# Minibinder design against a Flavonifractor peptidoglycan binding-like domain-containing protein

Target sequence: MYDWTPIPPGGRSAALQPAQAMFLELSQVLNGPQPGPVDGRHSGTSIQNVLWLQRMLGQAQTGVLDGPLFFRLAHLHRLCRRCGGT

Starting binder: MKKKKSKESLEELLEIFEIRMKTFKPFLKNGKDDPENLKKLEKAFKKYKKEVIKELKEILEEEE

Modelled complex:
Amino acid sequence: MYDWTPIPPGGRSAALQPAQAMFLELSQVLNGPQPGPVDGRHSGTSIQNVLWLQRMLGQAQTGVLDGPLFFRLAHLHRLCRRCGGT
Amino acid sequence: MKKKKSKESLEELLEIFEIRMKTFKPFLKNGKDDPENLKKLEKAFKKYKKEVIKELKEILEEEE
């Protein structure tokens, strides 16, 4: 079970950096995710990317990155990396 | 016993495939406004499915 402290819009966490890196790579393969800094600050593009993912998954668009959403992001990233990473 | 390890590998492979399919399927509904994006994601999932089939065959060959 993922023990993850949710990161609301405006938050700051080192744990956000892996998600920001995944969104950066996804932005090179999929339309929707935007490239942004990998800095642990949940503002600007970071919020927009979480809102995009929530919209695509049919979830409430809170902008909050939590453990379940991070889990889904990681699997989406692994899926796209295996096929889009050439 | 190695049979137990092979069964656990099969169960893990199928569990991960199910999770990724559940992640992929909402995009088919919610991403209709960008058909090029859906095409890219479908290609990625199709390639992943081929990898799953290959791993499944390897597991079954170990059981033979």
């Amino acid at each position: 079970m993922y023990d993850w402290t949710p990161i609301p819009p405006g938050g700051r966490s080192a744990a956000l950096q892996p998600a920001q890196a995944m969104f950066l790579e996804l932005s090179q393969v999929l339309n929707g995710p935007q490239p942004g800094p990998v800095d642990g600050r949940h503002s600007g593009t970071s919020i927009q990317n979480v809102l995009w993912l929530q919209r695509m998954l049919g979830q409430a668009q809170t902008g909050v990155l939590d453990g379940p959403l991070f889990f889904r992001l990681a699997h989406l990233h692994r899926l796209c990396r295996r096929c889009g990473g050439t | 016993m190695k049979k137990k390890k092979s069964k656990e590998s099969l169960e893990e492979l199928l569990e991960i495939f199910e999770i990724r399919m559940k992640t992929f399927k909402p995009f088919l509904k919610n991403g209709k406004d960008d058909p090029e994006n859906l095409k890219k994601l479908e290609k990625a999932f199709k390639k992943y499915k081929k990898e799953v089939i290959k791993e499944l065959k390897e597991i079954l060959e170990e059981e033979e």

All structures and binding effects described here are model predictions, so experiments could show something different.

## 1. N37D

Binder Asn37, in helix 2, rests against target Leu30 and Asn31 and hydrogen-bonds to the Asn31 backbone. Predicted affinity after N37D stands above that of the starting design, and this mutant becomes the baseline.

Asp37 keeps those contacts and adds a hydrogen bond to the backbone of target Gly32. Nearby, binder Glu36 now bonds to target Asn31, and binder Lys40 meets target Leu30. A carboxylate accepts hydrogen bonds through both oxygens, which probably suits the backbone NH groups of this target loop.

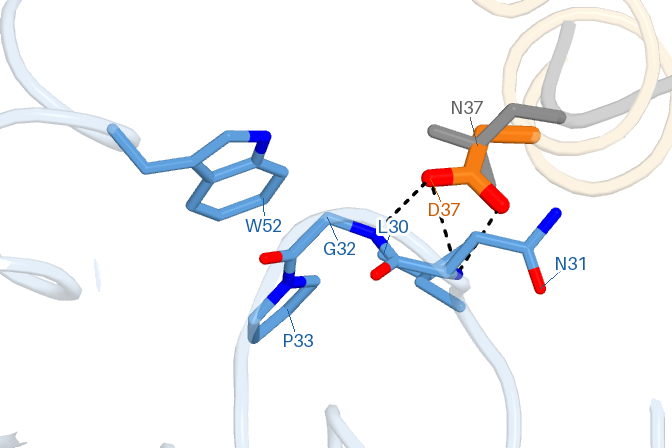
N37D with the old side chain in gray, the new one in orange, and target residues including Leu30, Asn31 and Gly32 in blue. Here and below, any dashes link polar atoms that lie close in one sampled model; a bond that most other predictions lack is treated as absent in the text.

## 2. T23I/P26G

In binder helix 1, Thr23 contacts target Leu76 and Pro26 contacts target Leu57. The T23I/P26G mutant's affinity is estimated to be higher than the baseline's, and both replacements are carried forward.

Ile23 reaches target Leu57, Arg72, His75 and Leu76, while Gly26 only grazes target Met56. Binder Ile16 also gains contact with target His75, and binder Asp33 forms a salt bridge with target Arg55. The larger, nonpolar isoleucine plausibly fills this patch better, though neither replacement is tested alone.

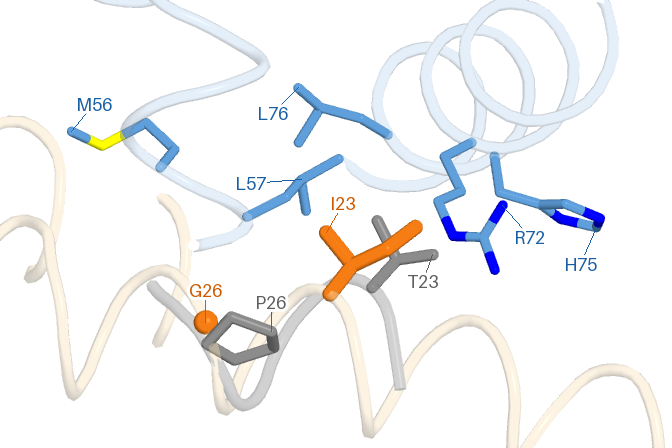
T23I/P26G with target Met56, Leu57, Arg72, His75 and Leu76.

## 3. F45L/K47Q

In binder helix 2, Phe45 lightly touches target Leu79, and Lys47 has no lasting contact with the target. With F45L/K47Q introduced, the binder's computed affinity falls, so the baseline is kept.

Leu45 still brushes target Leu79, and Gln47 just reaches target Arg82 and Cys83. Binder Leu41 loses its contact with target Leu76. The phenyl ring may help position its neighbors, but its effect cannot be separated from that of the lost charge.

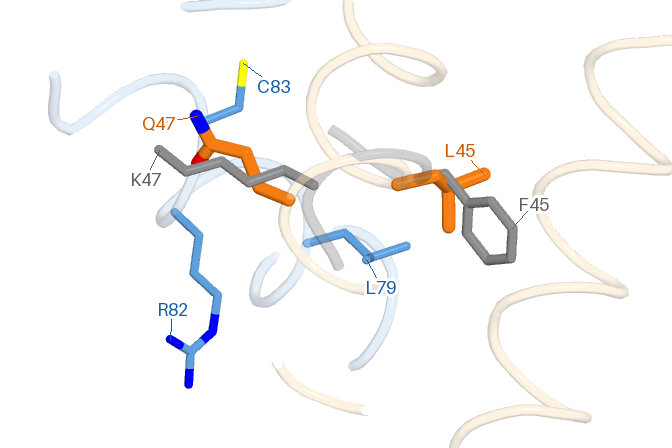
F45L/K47Q with target Leu79, Arg82 and Cys83.

## 4. A44L

Binder Ala44, in helix 2, makes glancing contact with target Leu79 and Cys83. With A44L, predicted affinity falls sharply, and the replacement is dropped.

Leu44 presses against target Leu79, Cys80 and Cys83. Some contacts appear elsewhere, but binder Asn30 and Glu36 lose their hydrogen bonds to the target, and binder Leu41 shifts from target Leu76 to Leu30. The extra bulk probably pushes the binder into a less favorable seating.

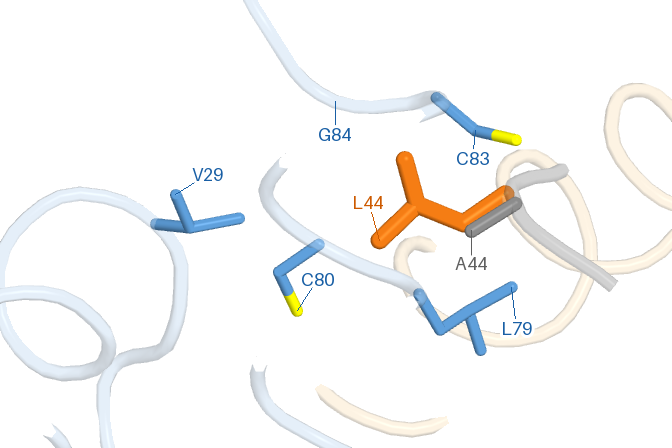
A44L with target Val29, Leu79, Cys80 and Cys83.

## 5. K5E

Binder Lys5 lies early in helix 1 and makes no persistent target contact. Modelled affinity after K5E stands about level with that of the baseline, which is unchanged. Glu5 does not engage the target either, so the charge reversal is probably too remote to matter.

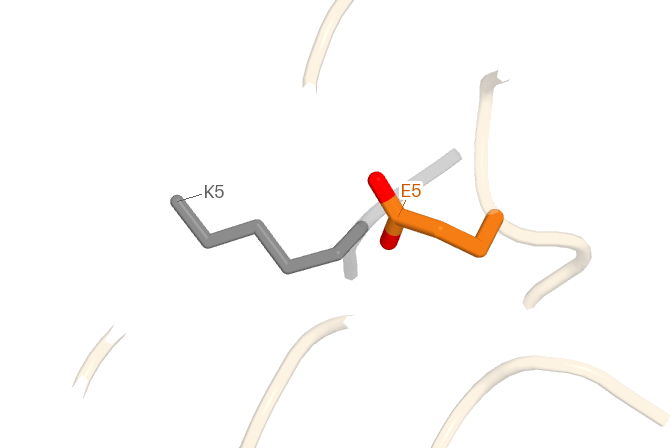
K5E, with no target residue close enough to be drawn.

## 6. D37N/Y48T

In binder helix 2, Asp37 bonds to the backbone of target Asn31 and Gly32, and Tyr48 lies against target Leu79. The D37N/Y48T mutant's affinity is estimated to be far lower than the baseline's, and neither replacement is kept.

Asn37 loses the bond to target Gly32, and Thr48 only skims target Leu79 and Arg82. The salt bridge from binder Asp33 to target Arg55 also goes. Undoing N37D probably explains part of the loss, and removing the tyrosine ring may add to it.

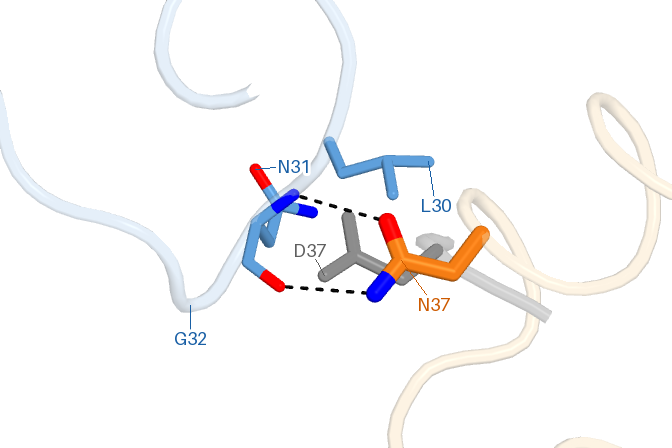
D37N with target Leu30, Asn31 and Gly32.

## 7. D33Q/Y48T

Asp33, in the binder's loop, pairs with target Arg55, while binder Tyr48 covers target Leu79. With D33Q/Y48T introduced, expected affinity falls steeply, and the baseline stays.

Neutral Gln33 cannot form the salt bridge and only brushes target Arg55 and Met56. Thr48 again makes little contact with target Leu79. Y48T is shared with mutant 6, which suggests that the ring matters, although each time it accompanies another potentially costly replacement.

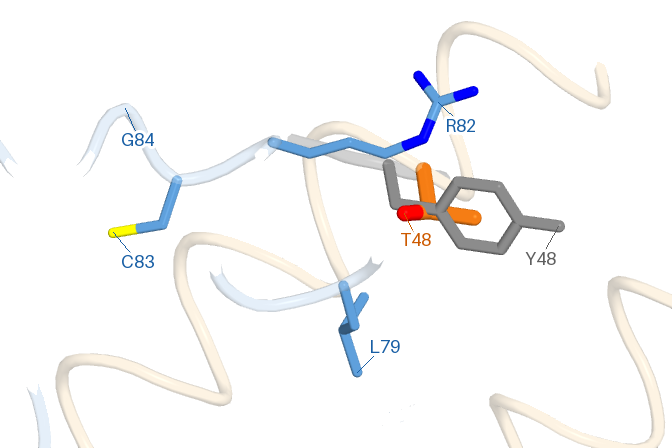
Y48T with target Leu79, Arg82 and Cys83.

## 8. D34E

Asp34, in the binder's loop, sits at the edge of contact with target Asn31 and Gly32. With D34E, predicted affinity stays about where it was, and Asp34 is retained.

The longer Glu34 hydrogen-bonds to target Trp52 and forms a salt bridge with target Arg55. These gains do not explain the flat result; the cost of ordering and desolvating a flexible side chain may offset them.

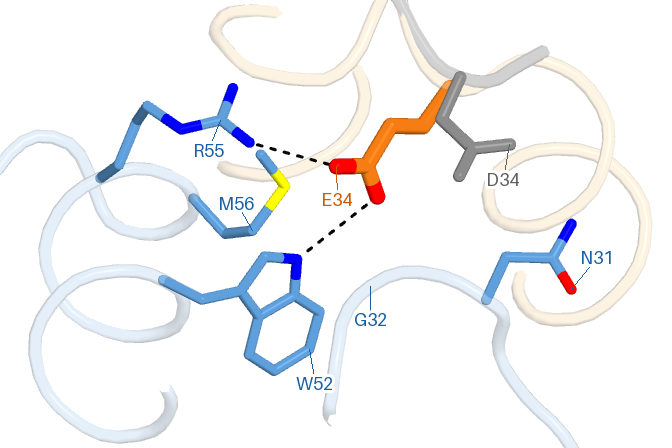
D34E with target Asn31, Gly32, Trp52 and Arg55.

## 9. F27V

Binder Phe27, in helix 1, nestles among target Trp52, Met56 and Leu76. Computed affinity after F27V stands below that of the baseline, so phenylalanine stays.

Val27 has only faint contact with target Met56, Leu57 and Leu76 and no longer reaches Trp52. Binder Asn30 also loses its bond to the backbone of target Met56. Valine is probably too short to fill this hydrophobic site.

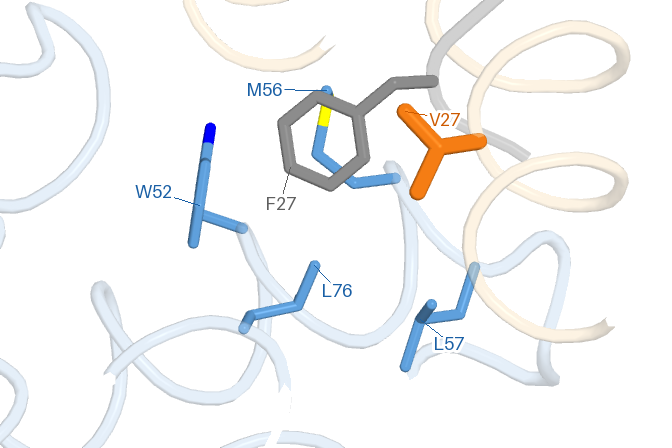
F27V with target Trp52, Met56, Leu57 and Leu76.

## 10. N30Q/E36R

Binder Asn30, in helix 1, touches target Met56 and bonds to its backbone, while binder Glu36, in helix 2, bonds to target Asn31. The N30Q/E36R mutant's affinity is estimated to be far below the baseline's, and it is set aside.

Gln30 still touches target Met56 but loses the hydrogen bond, and Arg36 scarcely reaches target Asn31. Both longer side chains seem to miss the geometry these bonds need, though either could account for most of the drop.

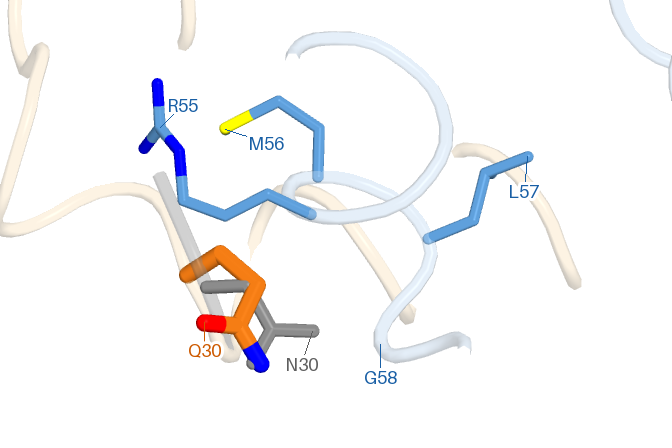
N30Q with target Arg55, Met56, Leu57 and Gly58.

## 11. F27M

The ring of binder Phe27 contacts target Trp52, Met56 and Leu76. With F27M introduced, modelled affinity falls, and the baseline is kept.

Met27 holds target Met56 and Leu76 but misses Trp52, and binder Ile16 and Ile23 come away from target His75. Valine and methionine both lose target Trp52, suggesting that the site favors the shape of a phenyl ring as well as its hydrophobicity.

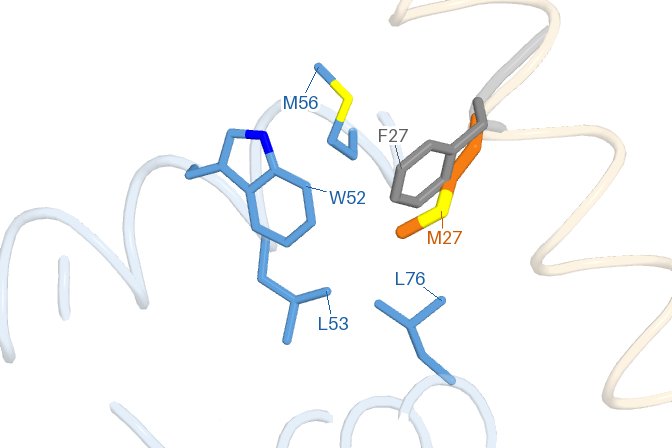
F27M with target Trp52, Leu53, Met56 and Leu76.

## 12. N30S/K47F

Binder Asn30 bonds to the backbone of target Met56, whereas binder Lys47 has no stable partner on the target. With N30S/K47F, predicted affinity falls a long way, and both replacements are dropped.

Ser30 still touches target Met56 but bonds to the backbone of target Gly58 instead. Phe47 only grazes target Arg82, and binder Ile23 loses target Leu76. Together with mutant 10, this hints that asparagine's particular hydrogen bond matters, although position 30 is never changed alone.

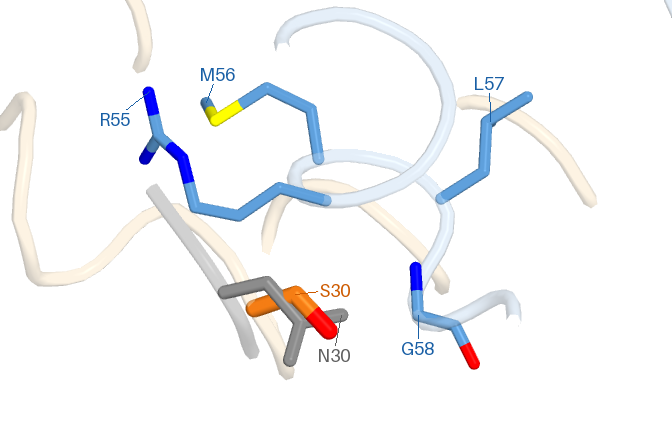
N30S with target Arg55, Met56, Leu57 and Gly58.

## 13. L41M/E51L

In binder helix 2, Leu41 contacts target Leu76. Binder Glu51, paired with target Arg82 in the starting design, has no consistent contact in the baseline. Predicted affinity after L41M/E51L stands above that of the baseline, and this mutant takes its place.

Met41 spans target Leu30 and Leu76, while Leu51 just brushes target Gly85. The backbone of binder Asn30 gains a hydrogen bond to target Arg55. Flexible, unbranched methionine may fit well between the target leucines, but a contribution from E51L cannot be excluded.

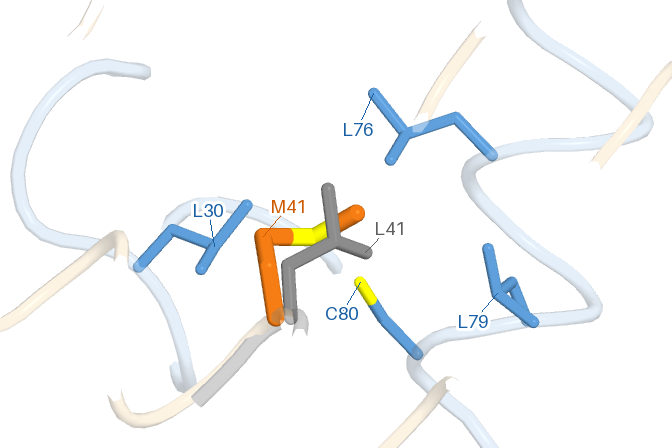
L41M with target Leu30, Leu76, Leu79 and Cys80.

## 14. I19V

Binder Ile19, in helix 1, leans on target Phe71 and His75. The I19V mutant's affinity is estimated to be close to that of the baseline, which keeps Ile19.

Val19 reaches the same residues, although the backbone bond from binder Asn30 to target Arg55 disappears. Isoleucine's extra carbon apparently adds little here.

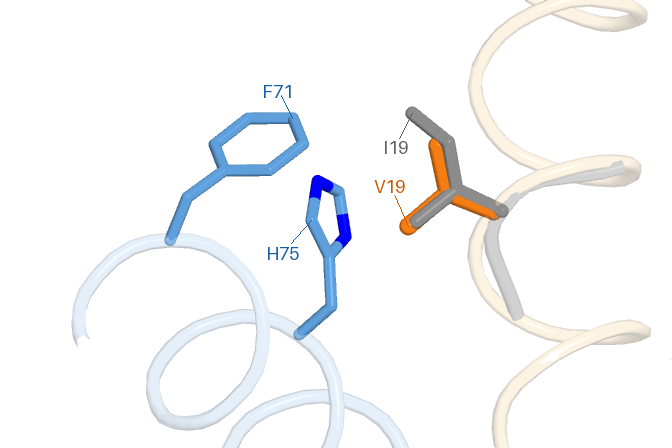
I19V with target Phe71 and His75.

## 15. M41F

Binder Met41 bridges target Leu30 and Leu76. With M41F introduced, computed affinity falls sharply, and methionine is retained.

Phe41 contacts target Leu76, Leu79 and Cys80 but leaves Leu30. Binder Ile23 loses target Leu76, and binder Lys40 no longer rests on target Val29. The rigid ring probably cannot fit where leucine and methionine do, and so disturbs the surrounding packing.

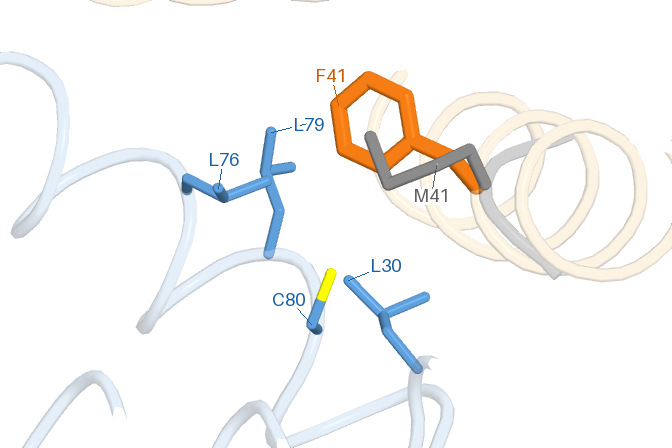
M41F with target Leu30, Leu76, Leu79 and Cys80.

## 16. R20S

Binder Arg20, in helix 1, hydrogen-bonds to target His75 and lies along His75 and Leu79, close to the like charge of target Arg78. With R20S, expected affinity falls steeply, and the baseline stays.

Ser20 bonds to target His75 through both backbone and side chain, but the packing is gone, and binder Ile23 loses target Leu57 and Arg72. The surface covered by the long arginine seems to outweigh any repulsion from target Arg78.

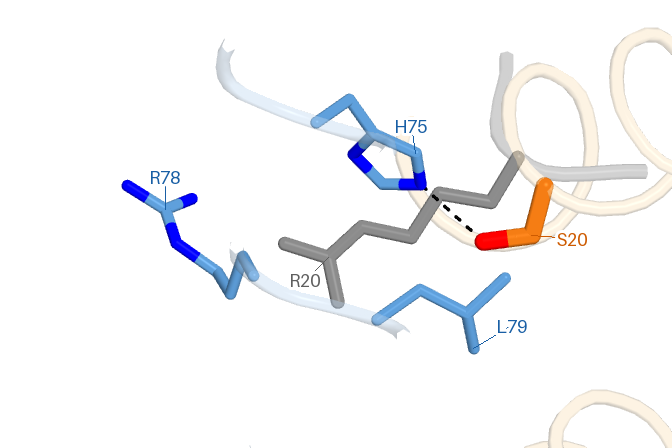
R20S with target His75, Arg78 and Leu79.

## 17. D33K/M41W

Binder Asp33 forms the salt bridge with target Arg55, and binder Met41 sits against target Leu30 and Leu76. Predicted affinity after D33K/M41W stands far below that of the baseline, and the mutant is discarded.

The binder cannot be placed reliably on the target, so there are no contacts to interpret. Lys33 might repel target Arg55, and Trp41 might overfill a site where phenylalanine already fares poorly.

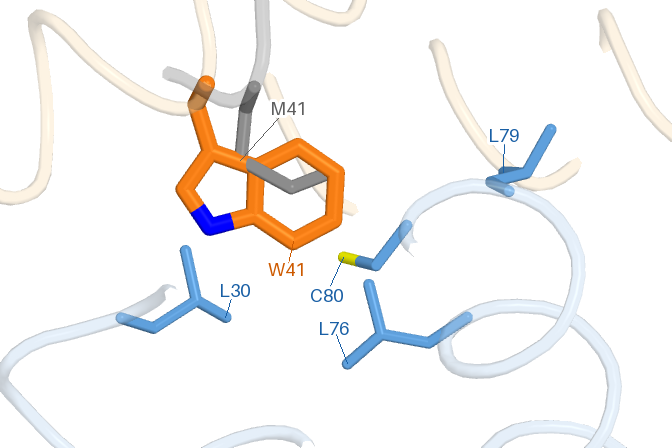
M41W with target Leu30, Leu76, Leu79 and Cys80.

## 18. R20E/F27Y

Binder Arg20 runs along target His75 and Leu79 near Arg78, and binder Phe27 meets target Trp52, Met56 and Leu76. The R20E/F27Y mutant's affinity is estimated to be far lower than that of the baseline, which is retained.

The modelled complex is too uncertain to show why. Glu20 could attract target Arg78 but may sacrifice arginine's packing, and Tyr27 may bury a hydroxyl in a nonpolar site.

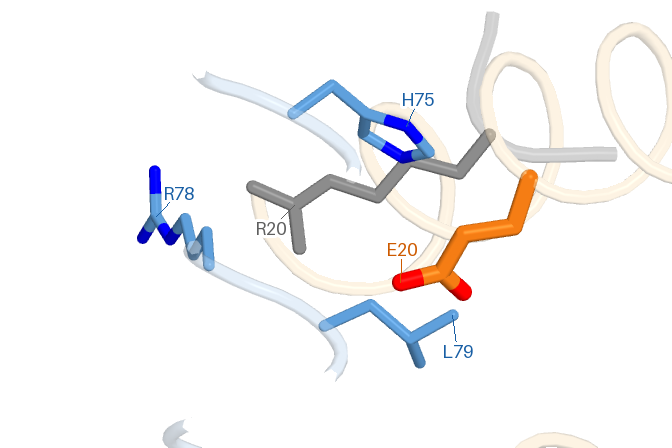
R20E with target His75, Arg78 and Leu79.

## Final design

The best design is mutant 13, which carries T23I/P26G/N37D/L41M/E51L. Its predicted affinity is far higher than the starting design's, and its interface is modelled with confidence.

Final binder: MKKKKSKESLEELLEIFEIRMKIFKGFLKNGKDDPEDLKKMEKAFKKYKKLVIKELKEILEEEE

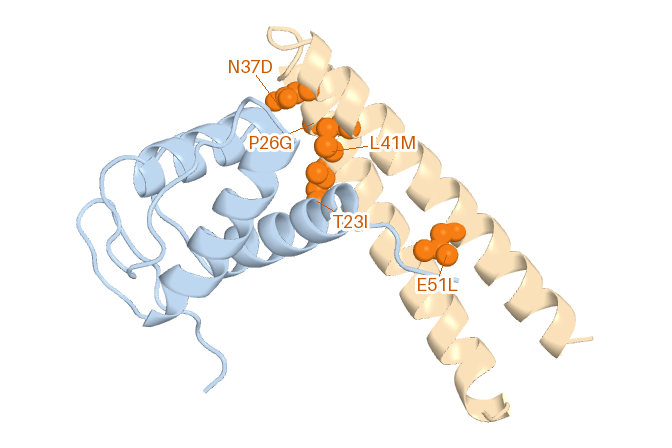
The final complex, with the target in pale blue, the binder in pale orange, and side chains that differ from the start as orange spheres.

## What the target wants from a binder

The predictions favor a closely fitted hydrophobic center, with binder Ile23, Phe27 and Met41 surrounding target Leu76. Position 27 does best with a phenyl ring that reaches target Trp52, and position 41 with a flexible, nonaromatic chain that also reaches target Leu30. Alongside, the favored designs keep the long binder Arg20 on target His75 and Leu79, aromatic binder Phe45 and Tyr48 by Leu79, and a small residue at position 44. Binder position 19 accepts isoleucine or valine.

Around the binder's loop, the predictions favor well-matched polar groups: Asp37 for the backbone of target Asn31 and Gly32, Asn30 for the backbone of target Met56, Asp33 for target Arg55, and Glu36 for target Asn31. Of these, only Asp37 is supported by a single replacement.

The predictions argue against added bulk at binder positions 41 and 44, valine or methionine at 27, and shortening Arg20 to escape a nearby like charge. Extra contacts alone do not ensure higher predicted affinity, especially when they displace existing ones.